# Side-chain recognition between a nanobody and a molybdopterin converting factor

Target, a molybdopterin converting factor from Sphingomonadales (possibly one domain of it): MPRRTWHPSEVELNQSLNVELCGKLADSYGGSVTLDISPSGLPVRELFEAVSSAYPLLAPILAGGRIRACVNETIVPDDAIIRQGDTAALFPPVSGG

Starting nanobody: QVQLQESGGGLVQAGGSLRLSCAASGYISSSDDFAWYRQAPGKEREFVAAIGGPDREVYADSVKGRFTISRDNAKNTVYLQMNSLKPEDTAVYYCAAPPERRLRVTVYWGQGTQVTVSS

Backbone model:
Amino acid sequence: MPRRTWHPSEVELNQSLNVELCGKLADSYGGSVTLDISPSGLPVRELFEAVSSAYPLLAPILAGGRIRACVNETIVPDDAIIRQGDTAALFPPVSGG
Amino acid sequence: QVQLQESGGGLVQAGGSLRLSCAASGYISSSDDFAWYRQAPGKEREFVAAIGGPDREVYADSVKGRFTISRDNAKNTVYLQMNSLKPEDTAVYYCAAPPERRLRVTVYWGQGTQVTVSS
């Protein structure tokens, strides 16, 4: 591996993001899971893939396209960026699917 | 060091069956979750099936009813029984194990086993 010079004053460590799992999404892993994310943030569509990879019992339901994300209590589109310090939640469609 | 080793791939005619095995060693053997993924040439890796604990199994829609994931905890081995195989199932199949709940997202992957389904 090539050697790298670390600069101790720079943030190069991933951050832990807490992701709330609502409704039946909580059945397999409970109501909250964690992910490491880049300090520059994570698009919502990549959140679904990251959660699916780390928590594979969720993969089919997340792949179906019916799960929505809420960031800081606001429903957001797939291209929204989740950053350190945000609160994220995933939930199924309310009633009627 | 954690290692996953897939086996059981091969050439099979459409409608046939294969059973894939994934032997886990090292620290990964304490993981509660295992998954199978596959990657066809020129395509992105896709989810196939996962097992978490004795009663929790999930499947991609494309394989439901044809594939069954199972595990033998005494042998630290996960299986994928593939029945009613179709040419579209042709791919390299990978076993994957996410880390235990240590707040890390690193996923351990095997090297893959080729499955080829001829028409």

The site centered on a largely helical stretch of the target from Ser53 to Pro60. Target Pro56 lay among binder Asp33, Ala35, Ala50 and Pro98, while binder Phe47 and Val58 together covered target Leu57, Ala59 and Pro60. Polar contacts joined binder Asp33 to target Tyr29, binder Arg56 to target Asp27 and Ser28, and binder Arg104 to target Asp36.

All structures and binding outcomes here were computed rather than measured. Each round made one replacement in the template, the best design up to that point. Numbering is sequential along each chain and follows no antibody scheme.

## Round 1: P98S

As far as binding the target goes, P98S in CDR3 was predicted to be beneficial. Proline had rested against target Ala54 and Pro56, whereas serine formed hydrogen bonds to the backbone of target Ser53 and Ala54. Unlike proline, serine can donate such bonds, which probably suited exposed carbonyls in this helical stretch. The variant became the template.

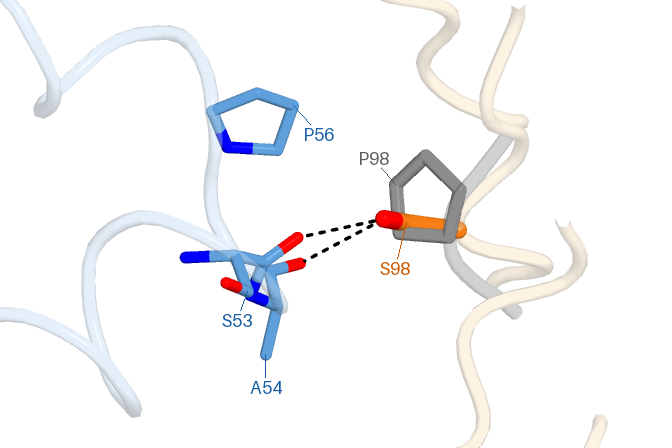
P98S, with the old side chain in gray, the new one in orange, and target Ser53, Ala54 and Pro56 in blue. Each close-up shows one of several predicted models, with close polar atoms joined by dashes; a bond that most other predictions lack is treated as absent in the text.

## Round 2: R56G

In this model, R56G in CDR2 appeared to leave the nanobody worse at binding. Arginine had hydrogen-bonded to target Ser28 and lain along target Leu57, but glycine only grazed the leucine. Losing both a polar tip and a long packing surface likely explained the decline, and the arginine was kept.

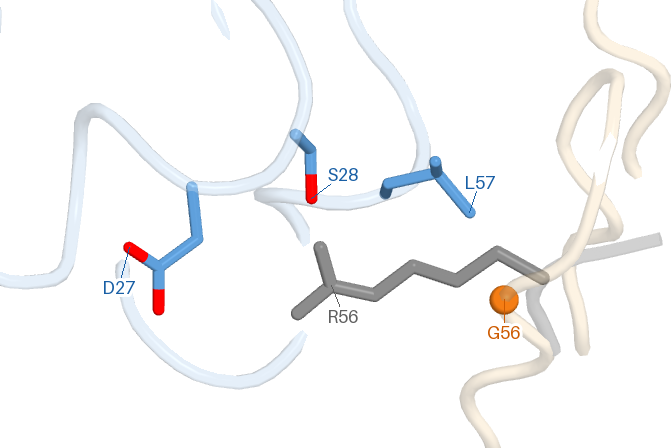
R56G beside target Asp27, Ser28 and Leu57.

## Round 3: S98H

With S98H, the binder's engagement with the target was expected to be preserved. Histidine kept the hydrogen bond to the backbone of target Ser53 and exchanged the one to Ala54 for contact with target Pro56. Binder Phe47 also reached that proline, while binder Val107 left target Ser53. Gains and losses seemed to cancel, and serine stayed.

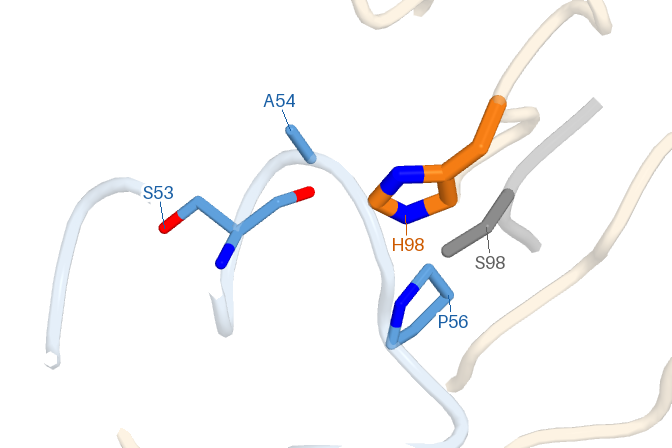
S98H with target Ser53, Ala54 and Pro56.

## Round 4: D55G

For target binding, D55G in CDR2 was computed to be neutral. Neither residue made a lasting contact with the target, consistent with a position outside the interface. The pose shifted and binder Ser98 gained contact with target Pro56, but the template was unchanged.

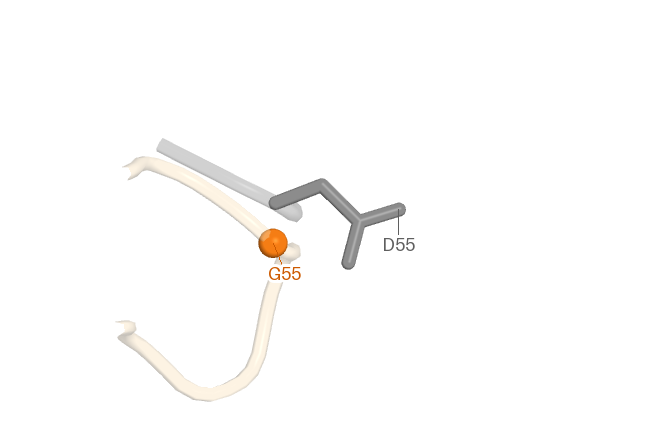
D55G, with no target residue close enough to be drawn.

## Round 5: L103Y

The model suggested that L103Y in CDR3 left the nanobody no better or worse at binding. Leucine had no steady partner, and tyrosine only brushed target Asp36. The ring apparently found little surface to cover, and the replacement was set aside.

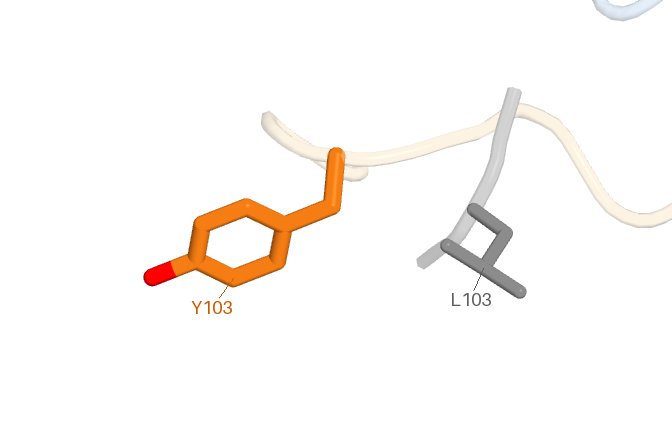
L103Y, with the old binder laid onto the new pose and no target residue near enough to draw.

## Round 6: V105P

When CDR3 took on V105P, predicted engagement was maintained. Valine had packed against target Ala54, while proline made only glancing contacts with target Thr34, Leu35, Asp36, Ala54 and Tyr55. Diffuse contact may have made up for the firmer one it replaced. The template kept valine.

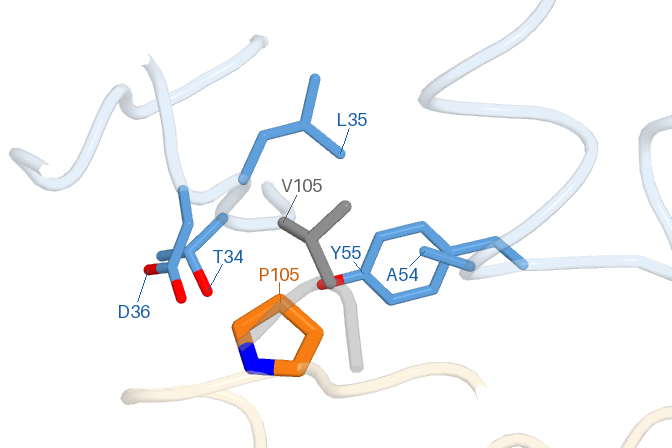
V105P among target Thr34, Leu35, Asp36, Ala54 and Tyr55.

## Round 7: A50I

In terms of binding, A50I in CDR2 was predicted to be severely detrimental. Alanine had sat directly against target Pro56, and with isoleucine the binder could not be placed reliably. The branched side chain probably overfilled a space suited to a methyl group. Alanine was retained.

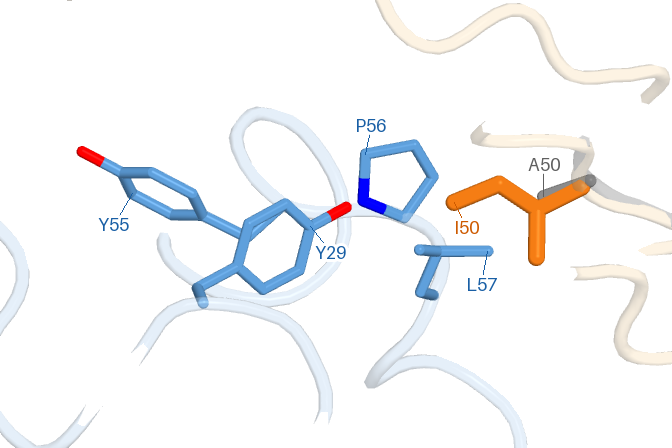
A50I laid onto the earlier design's pose, with target Tyr29, Tyr55, Pro56 and Leu57.

## Round 8: R104H

As modeled, R104H in CDR3 left binding about where it had been. In the template, arginine lay against target Asp36; histidine kept that contact and added a hydrogen bond. The backbone of binder Val105 also bonded to that aspartate, and binder Arg56 settled against target Ser28. These additions brought no evident advantage, so arginine remained.

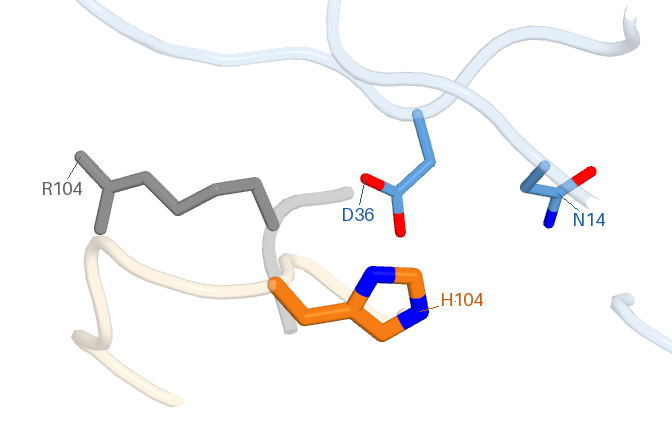
R104H near target Asn14 and Asp36, with the old binder laid onto the new pose.

## Round 9: A50W

With A50W, engagement was expected to be greatly impaired. Alanine's fit against target Pro56 gave way to a complex with no dependable arrangement. Aromatic rings often stack well on proline, but here there was presumably no room for an indole. The replacement was dropped.

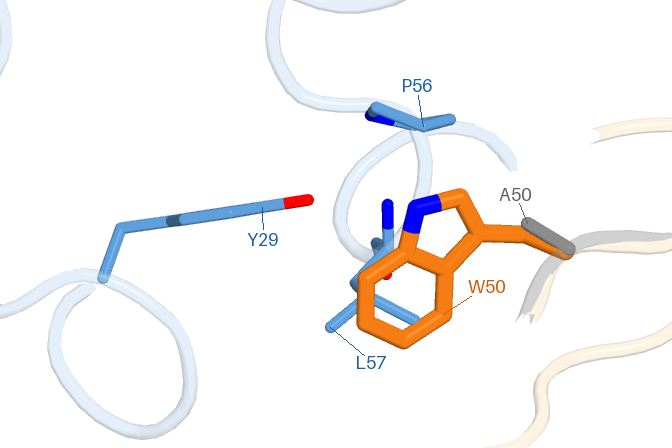
A50W superimposed on the earlier design's pose, with target Tyr29, Pro56 and Leu57.

## Round 10: A35L

As far as predicted binding went, A35L in CDR1 was strongly detrimental. This alanine also touched target Pro56, and the leucine variant yielded no trustworthy pose. The longer side chain may have held the two surfaces apart. The template kept Ala35.

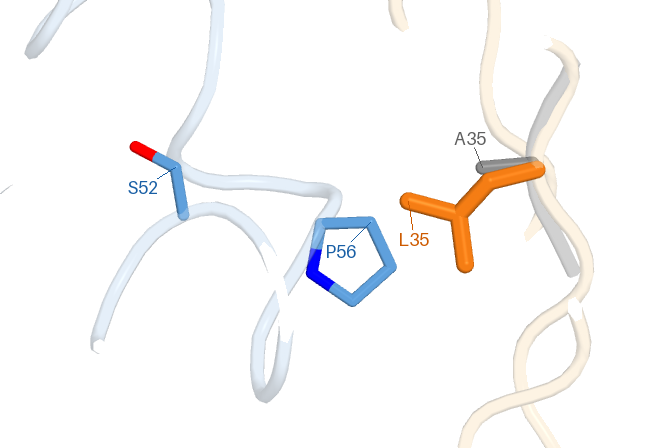
A35L laid onto the earlier design's pose, with target Ser52 and Pro56.

## Round 11: P54R

In this model, P54R in CDR2 appeared to make the nanobody better at binding. Neither residue touched the target steadily. Elsewhere, binder Arg56 moved its hydrogen bond to the backbone of target Ser28 and packed against that residue. The backbone of binder Val105 bonded to target Asp36, while binder Ser98 lost its bond to target Ser53. Removing proline may have let the loop adjust, though the contacts did not establish a cause. The variant became the template.

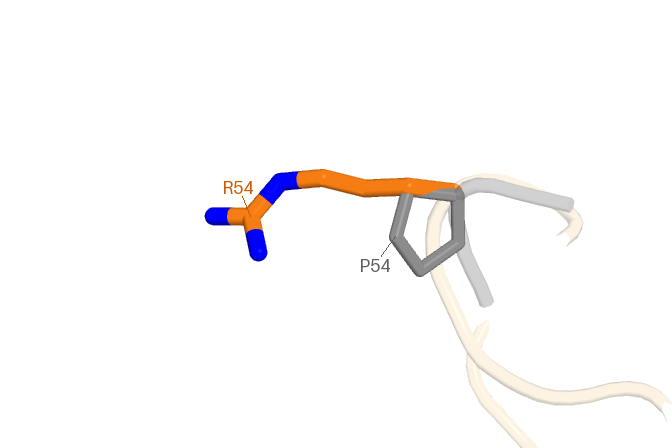
P54R, with no target residue within drawing range.

## Round 12: A50D

Once the binder took on A50D, its computed engagement was sharply impaired. Alanine had contacted target Pro56, but no reliable complex emerged with aspartate. Burying a charge could have contributed, although size was the simpler inference, since isoleucine and tryptophan had fared similarly. Alanine again stayed.

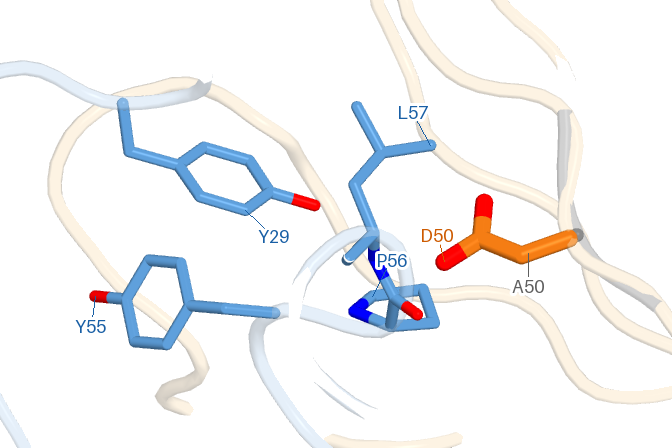
A50D placed on the earlier design's pose, with target Tyr29, Tyr55, Pro56 and Leu57.

## Round 13: Y59F

With respect to binding, Y59F in CDR2 was predicted to be neutral. Both rings only skimmed target Pro60, suggesting that the hydroxyl mattered little. Binder Tyr37 gained a hydrogen bond to the backbone of target Ser52, while bonds from binder Arg56 to target Asp27 and from binder Val105 to target Asp36 disappeared. The replacement was not carried forward.

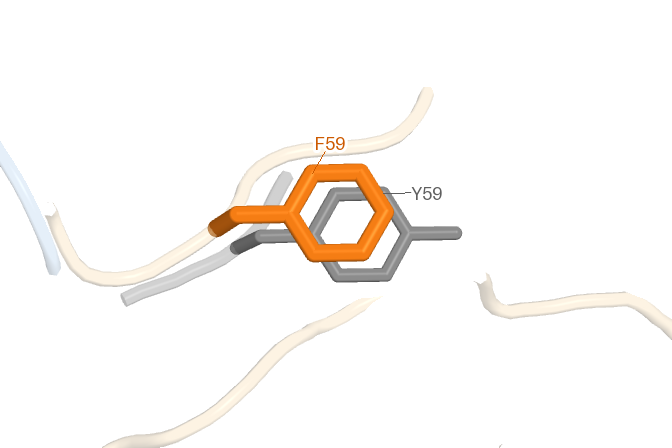
Y59F, with no target residue close enough to appear.

## Round 14: S98M

The model indicated that S98M left the nanobody worse at binding. Serine had touched target Ala54 and hydrogen-bonded to its backbone. Methionine offered only packing, against target Ala54 and Pro56, and binder Val107 lost contact with target Ser53. Taken with proline and histidine, this suggested that hydrogen bonding mattered more here than nonpolar contact. Serine was kept.

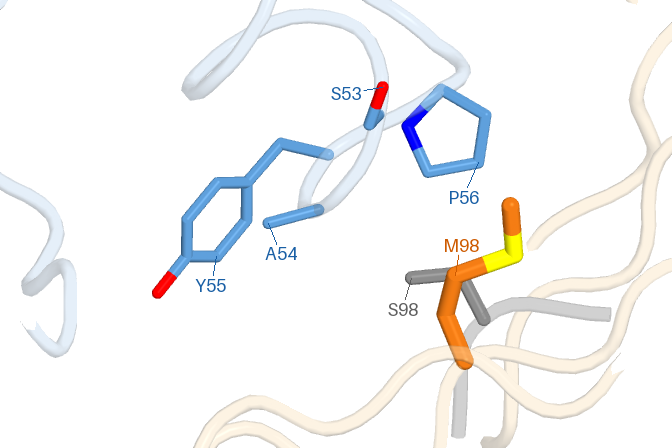
S98M beside target Ser53, Ala54, Tyr55 and Pro56.

## Round 15: L103G

With L103G in CDR3, engagement was expected to be enhanced. In this template leucine had only grazed target Ser16 and Asp36, and glycine scarcely reached target Thr34. Binder Ser98 regained its hydrogen bond to the backbone of target Ser53, while binder Val105 lost its bond to target Asp36. Direct contacts did not explain the gain; since tyrosine had been neutral, glycine's flexibility may have helped the loop settle. The variant became the template.

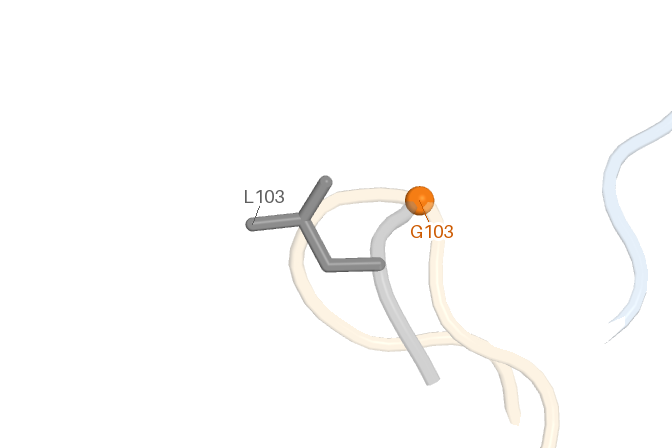
L103G, with the old binder laid onto the new pose and no target residue near enough to show.

## Round 16: G52Y

For binding the target, G52Y in CDR2 was computed to be highly detrimental. Glycine had lain just within reach of target Leu57, and the tyrosine variant could not be positioned with confidence. The ring probably crowded the target or distorted the loop, and glycine was retained.

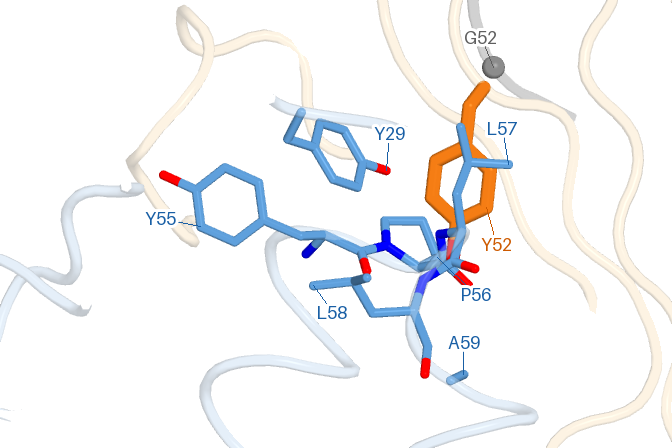
G52Y laid onto the earlier design's pose, with target Tyr29 and Tyr55 through Ala59.

## The resulting design

Best design overall: QVQLQESGGGLVQAGGSLRLSCAASGYISSSDDFAWYRQAPGKEREFVAAIGGRDREVYADSVKGRFTISRDNAKNTVYLQMNSLKPEDTAVYYCAASPERRGRVTVYWGQGTQVTVSS

This design carried P98S, P54R and L103G. Its predicted binding was far better than that of the start, although the interface was modeled with only moderate confidence.

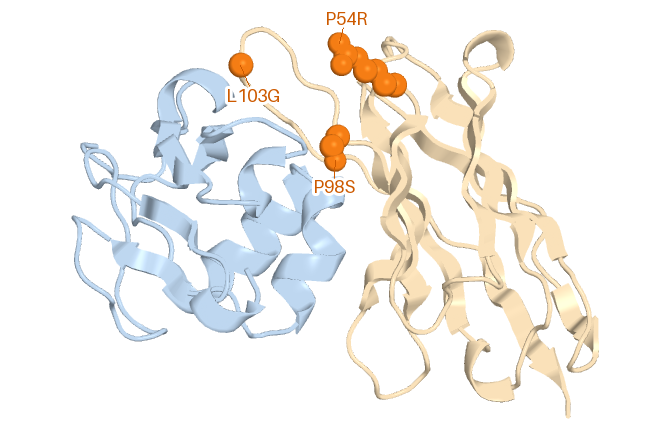
The final complex, with the target in pale blue, the binder in pale orange, and side chains that differ from the start as orange spheres.

## What the target wants from a binder

The predictions favored small binder residues facing target Pro56 and Leu57: alanine at positions 35 and 50, and glycine at 52. Beside this close fit, they favored a hydrogen-bonding residue at binder position 98, serine or histidine, to meet the target backbone around Ser53. Binder position 56 did better with arginine, which spanned target Ser28 and Leu57, than with glycine. Binder Arg54 and Gly103 were also preferred, probably for indirect effects on the loops.

Binder Arg104 formed a salt bridge with target Asp36, and binder Val105 lay against target Ala54 and Tyr55, though histidine and proline, respectively, served about as well. Other final contacts went untested by replacement: binder Asp33 bonded to target Tyr29, binder Arg45 paired with target Glu49, and binder Phe47, Val58 and Val107 supplied nonpolar cover along the helical stretch.

Above all, the predictions argued against enlarging binder positions 35, 50 or 52, and after that against giving up the hydrogen-bonding side chains at 56 and 98.